# Shaping a minibinder for a MIP18 family-like domain

The target is a MIP18 family-like domain-containing protein from Spirochaetota.

Target sequence: MDPEIKRRIDAALSRVKEPQSELPIVDLGLIHNINVNEIEKRIRLVLGIGTWRFQCPACSAINGVLKESITRRLREEFQAEFPDFAIEIE

Starting minibinder: SREELEEEVFRVLREGARKAKSSEEARIAVIAIVFMDMLIRERLLSEKDIKEMIEKFKKLNKRGGSAEELAKIIEEYARRNN

Every structure and outcome here reflects a computed view of the interface, and none comes from a lab measurement.

## The binder's first two helices

The first design changes V to A at position 30, I to L at position 31 and M to F at position 38, and it is predicted to bind worse. All three sit on binder helix 2. Originally, V30 rests against target E18, L28 and L66, I31 meets target W52, F54, I62 and L66, and M38 grazes target A58 and I62. The mutant has no reliable modelled placement. Its fit to this largely hydrophobic surface may suffer, but no single mutation can be blamed. The starting sequence remains the working design.

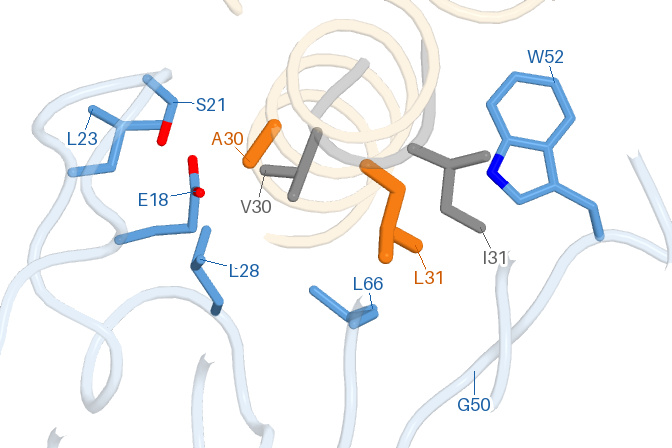
I to L at position 31 and V to A at position 30 near target L28, W52 and L66, with old side chains gray, new ones orange and target residues blue. Only one of the repeated predictions is pictured each time, with dashes for its possible hydrogen bonds; the description keeps to bonds found in a majority of the models.

Changing E to K at position 15 is predicted to boost binding. Neither side chain makes a lasting target contact from this spot on helix 1, so the contacts do not explain the benefit of reversing the charge. K15 joins the working design.

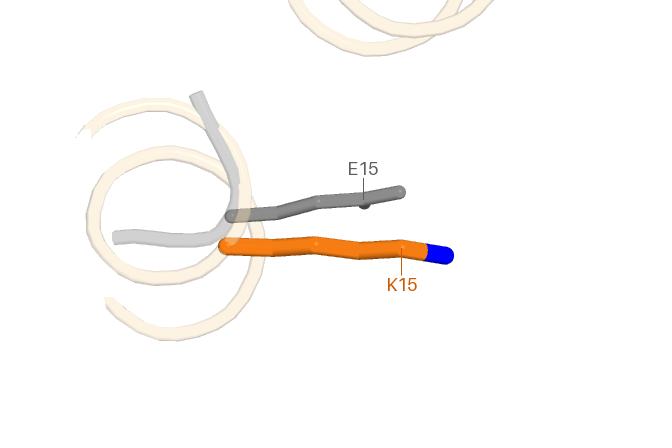
E to K at position 15, with no target residue near enough to draw.

Next come I to M at position 31 and L to V at position 45, which together are predicted to diminish binding. Position 45 lies in a loop and engages the target in neither form. Binder I31 touches target W52, F54 and I62 in the working design, and methionine lets go of F54. Its flexible chain may fill that space less snugly than branched isoleucine. Both mutations are dropped.

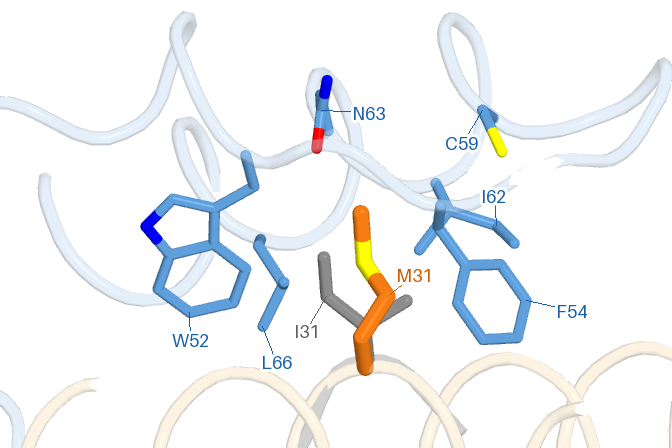
I to M at position 31 beside target W52, F54 and I62.

## Around the target's loops

With I to L at position 33 and E to V at position 75, the design is predicted to bind much worse. Leucine on helix 2 keeps isoleucine's contacts with target Q20 and S21, while position 75 on helix 4 trades target C56 for P57. Elsewhere, binder R14 loses its salt bridge to target E22, and binder F35 parts from target C56. These indirect losses may account for the drop, though either mutation could cause them. The working design is unchanged.

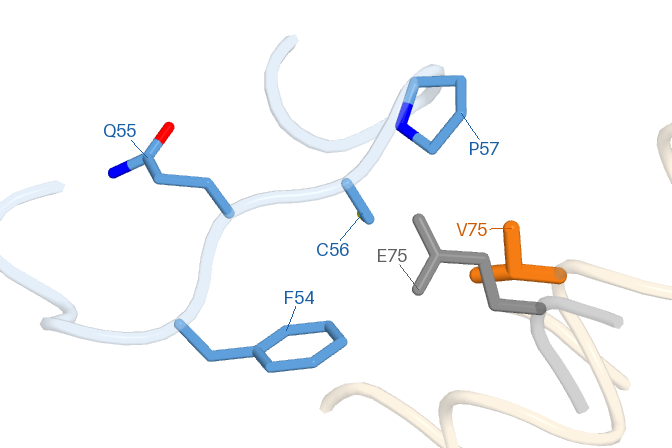
E to V at position 75 near target C56 and P57.

Pairing R to K at position 27 with I to F at position 33 is predicted to diminish binding sharply. On helix 2, R27 donates a hydrogen bond to the backbone of target L28 and lies against target L28, L30 and W52. The mutant cannot be placed with confidence. Lysine may lack arginine's reach, or phenylalanine may crowd target Q20 and S21, where isoleucine fits. Neither is kept.

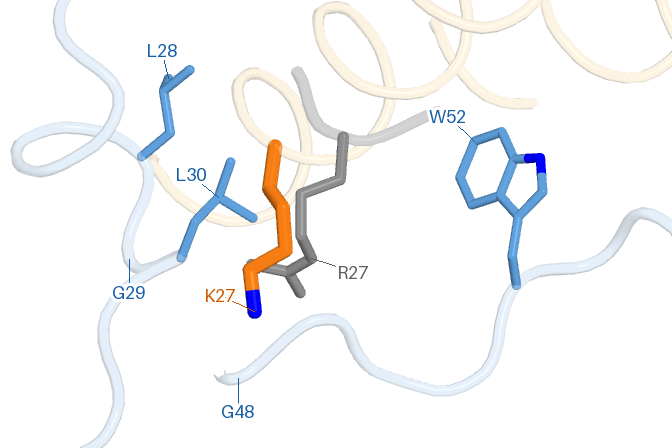
R to K at position 27 among target L28, L30 and W52.

A design combining R to K at position 18, S to R at position 23 and I to M at position 31 is predicted to bind worse. Binder position 18 only brushes target L23 either way. At binder position 23, a hydrogen bond to the backbone of target D27 gives way to contact with target L28 and G29. Binder R27 gains a hydrogen bond to the backbone of target G29 but stops resting against target L28 and W52, and binder M31 again misses target F54. The lost packing may outweigh the gains, and the set is discarded.

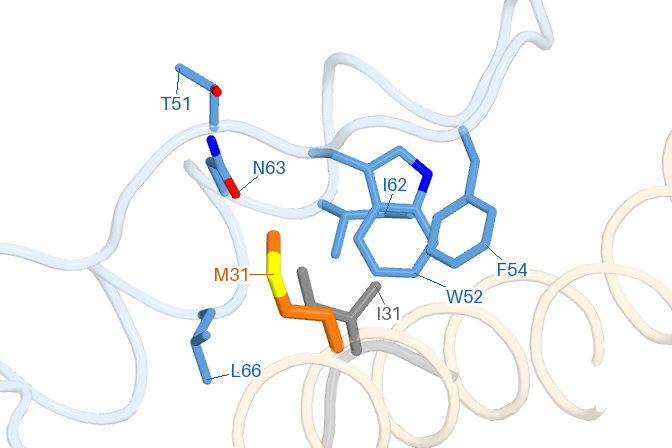
I to M at position 31 with target W52, F54, I62 and L66.

## Helix 1 and target residues 20 to 23

Mutating F to Q at position 10 and R to H at position 14 is predicted to diminish binding greatly. Binder F10 has no persistent target contact, but R14 hydrogen-bonds to the backbone of target Q20, lies along target S21 and E22, and forms the E22 salt bridge. No dependable pose emerges for the mutant. Histidine, shorter and usually neutral, is the likelier culprit, and the pair is left behind.

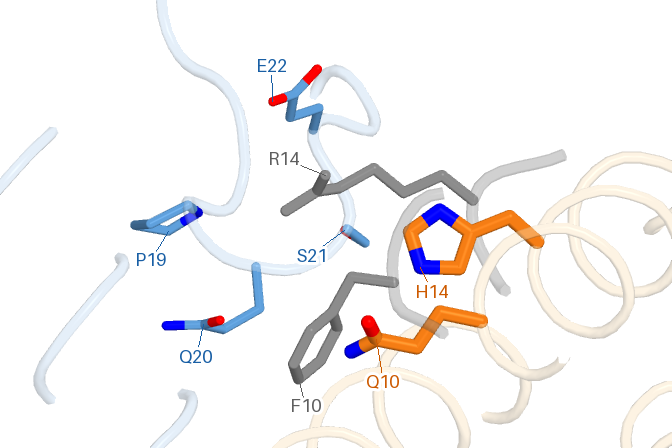
R to H at position 14 and F to Q at position 10 near target Q20, S21 and E22.

The next design carries F to Y at position 10, R to F at position 14 and A to M at position 26. It too is predicted to bind much worse, and its placement is uncertain. Phenylalanine cannot reproduce arginine's polar bonds, while methionine adds bulk on helix 2 where alanine just skims target L23 and L28. Either could contribute, and the working design stays as it is.

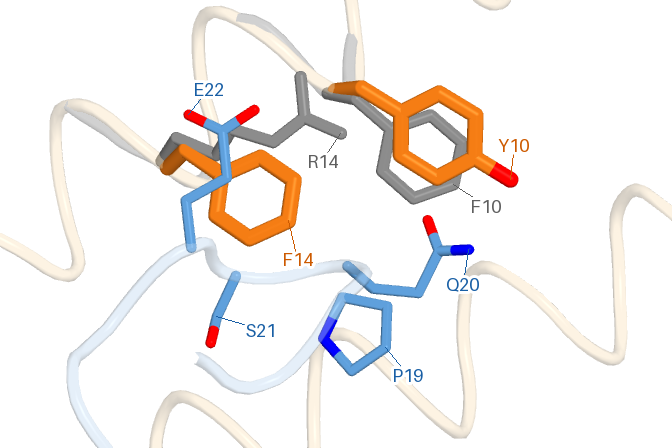
R to F at position 14 and F to Y at position 10, overlaid on the earlier pose beside target Q20, S21 and E22.

Together, A to R at position 17 and A to S at position 26 are predicted to diminish binding severely. Binder A17 nestles against target L23, whereas arginine only grazes target S21 and L23, and binder S26 makes no stable contact. The binder shifts. Its F10, A32 and V34 pick up target Q20, F54 and E18, respectively, but its R14 loses the backbone hydrogen bond and its packing with target S21 and E22. A long side chain at position 17 may prevent close approach. Both alanines stay.

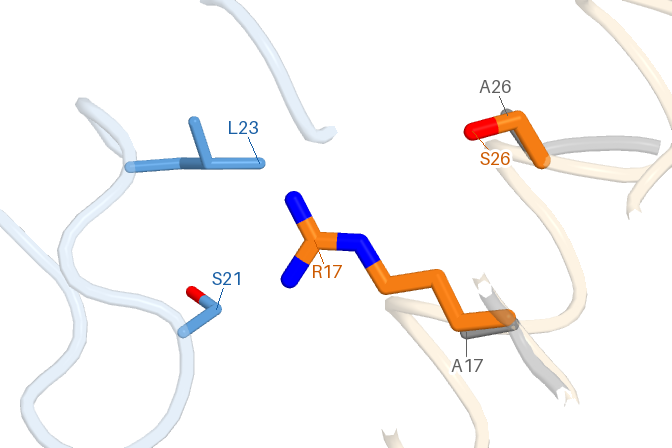
A to R at position 17 and A to S at position 26 near target S21 and L23, with the old binder overlaid on the new pose.

## Helix 2 and the hydrophobic patch

On its own, I to M at position 31 is predicted to diminish binding. Methionine retains target W52 and I62 and loses F54, as in both earlier designs containing it. This time the mutation is isolated, which suggests that shape matters here as well as hydrophobicity. The working design keeps I31.

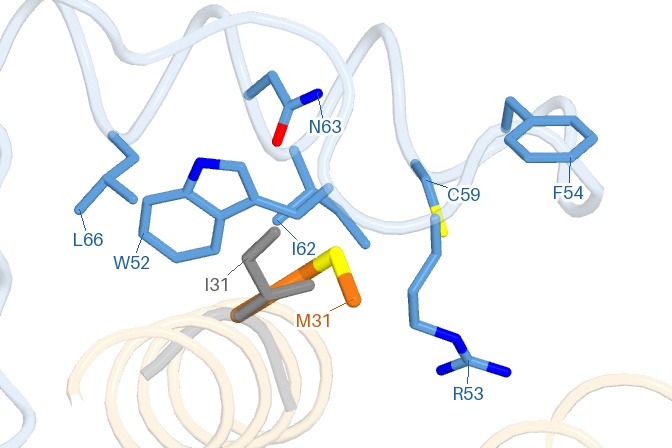
I to M at position 31 facing target W52, F54 and I62.

After A to I at position 26 and V to Q at position 30, the design is predicted to bind worse. Binder V30 sits among target E18, L23, L28 and L66, but glutamine holds only L23, and binder position 26 loses its faint contacts. The pose moves, and binder R14 forms a new hydrogen bond to target Q20 while giving up the salt bridge to target E22. A polar amide plausibly suits this leucine cluster poorly, though the larger I26 could also drive the shift. Neither mutation carries forward.

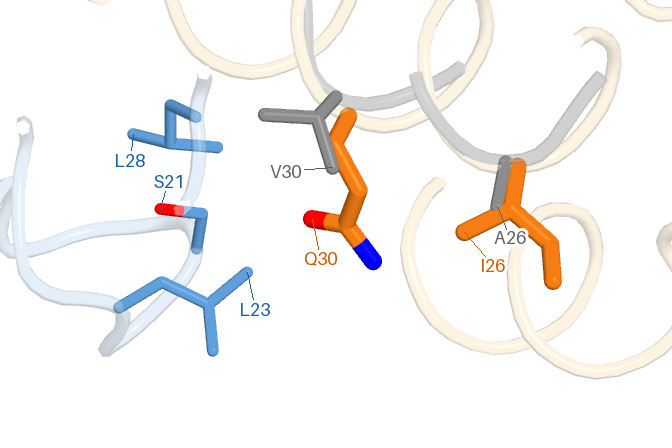
V to Q at position 30 and A to I at position 26 near target L23 and L28, with the old binder overlaid on the new pose.

Farther along helix 2, F to Y at position 35, D to S at position 37 and R to E at position 41 are jointly predicted to boost binding. Binder F35 touches target F54, C56 and I62, while tyrosine meets A58 and I62. Position 37 stays against target Q20 without its negative charge, and position 41 gives up a glancing contact with that residue. Binder V34 gains target L66, and binder R27 loses target L30. The helix may sit better on the hydrophobic patch, but the credit cannot be divided. All three enter the working design.

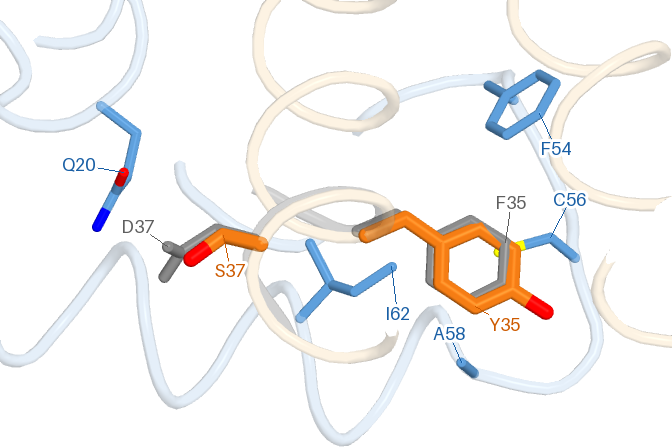
F to Y at position 35 and D to S at position 37 with target Q20, F54, A58 and I62.

## The rim of the interface

Adding S to R at position 23 and E to K at position 41 gives a design predicted to bind better. Binder R23 replaces serine's hydrogen bond to the target D27 backbone with packing against target L28 and G29. Binder R27 gains a hydrogen bond to the target G29 backbone, this time keeping its packing, and binder V30 gains contact with target L23. Position 41 has no stable contact in either form, so R23 is the more visible contributor, although the charge reversal could also help. Both are carried forward.

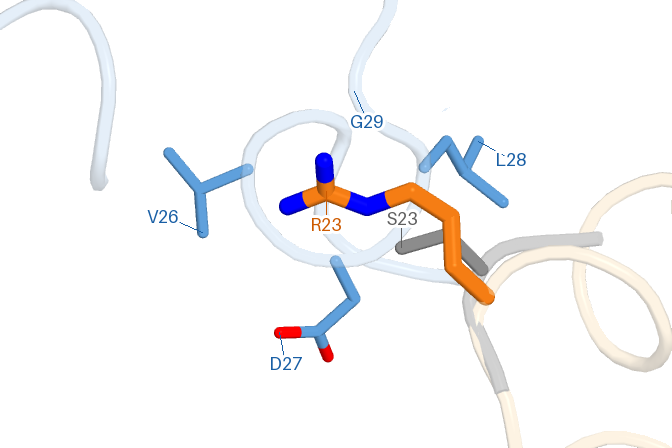
S to R at position 23 beside target D27, L28 and G29.

The single mutation R to E at position 27 is predicted to diminish binding sharply. Glutamate still touches target W52 but loses contact with target L28 and the hydrogen bonds to the target's L28 and G29 backbone. Backbone carbonyls need a hydrogen bond donor, which arginine supplies and a carboxylate cannot, a likely reason for the drop. The working design retains R27.

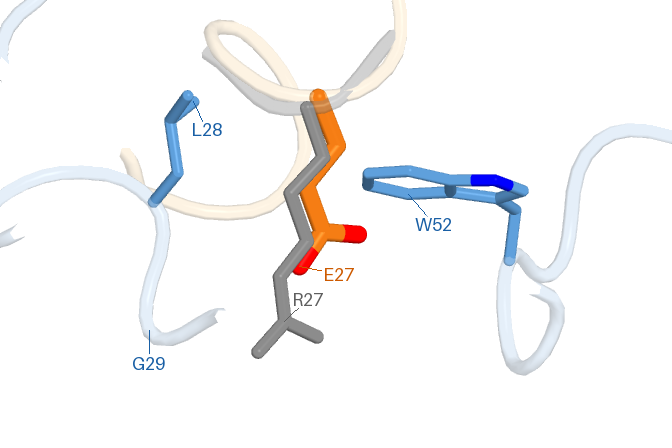
R to E at position 27 next to target L28, G29 and W52.

A design with F to Y at position 10, I to Y at position 33 and M to E at position 38 is predicted to bind far worse. Beforehand, binder F10 skims target Q20, binder I33 meets target Q20 and S21, and binder M38 covers target A61, I62 and V65. The mutant's pose is unresolved. A charge on that nonpolar surface or a bulky ring at position 33 could each be costly, and none of the mutations is kept.

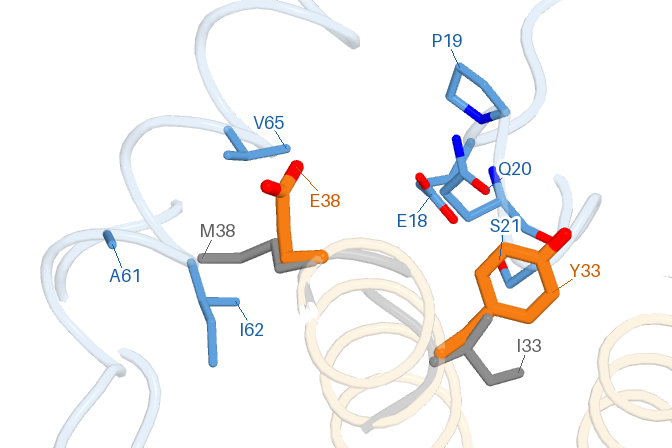
M to E at position 38 and I to Y at position 33, overlaid on the earlier pose near target Q20, S21, I62 and V65.

Changing R to W at position 23, I to N at position 33 and E to S at position 75 is predicted to diminish binding greatly. The replaced arginine lies against target L28 and G29, the isoleucine against target Q20 and S21, and the glutamate only lightly against target F54, Q55 and C56. Without a trustworthy new pose, the cause stays open. The working design stands.

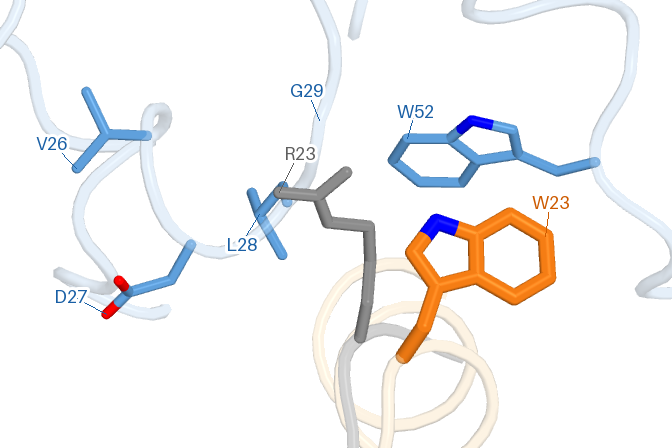
R to W at position 23, overlaid on the earlier pose beside target D27, L28 and G29.

With only R to W at position 14, the design is predicted to bind much worse. Tryptophan keeps none of arginine's contacts with target Q20, S21 and E22, and the binder moves. Its V34 and Y35 find target E18 and N63, respectively, but its A17 leaves target L23 and its R23 leaves target L28 and G29. Binder R14 therefore seems to help set the whole orientation, and it stays.

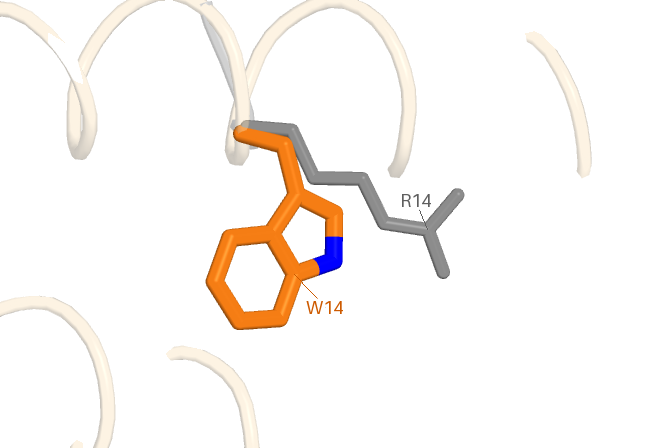
R to W at position 14, with the old binder overlaid on the new pose and no target residue near enough to draw.

## The whole interface

The best design carries K15, R23, Y35, S37 and K41. It is predicted to bind far better than the starting sequence, with a confidently modelled interface.

Final sequence: SREELEEEVFRVLRKGARKAKSREEARIAVIAIVYMSMLIKERLLSEKDIKEMIEKFKKLNKRGGSAEELAKIIEEYARRNN

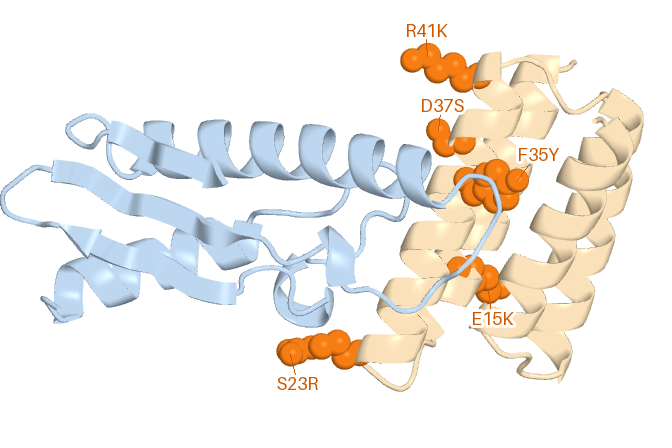
The final complex, with the target pale blue, the binder pale orange and side chains that differ from the start as orange spheres.

The predictions favor a hydrophobic helix face secured by arginines. Binder R14 pairs with target E22 and the Q20 backbone, while binder R27 bonds to the backbone of target L28 and G29. On helix 2, V30, I31, V34, Y35 and M38 cover a surface that includes target L23, L28, W52, F54, I62, V65 and L66, with isoleucine preferred over methionine at position 31. Binder K15 helps without an evident contact, and R23, Y35, S37 and K41 are supported only in combination.

The clearest things to avoid are tryptophan at binder position 14 and glutamate at 27, which remove those polar anchors. More tentatively, because the evidence comes from grouped mutations, the predictions favor keeping alanine at positions 17 and 26, keeping isoleucine at 33, and leaving polar or charged side chains out of positions 30 and 38.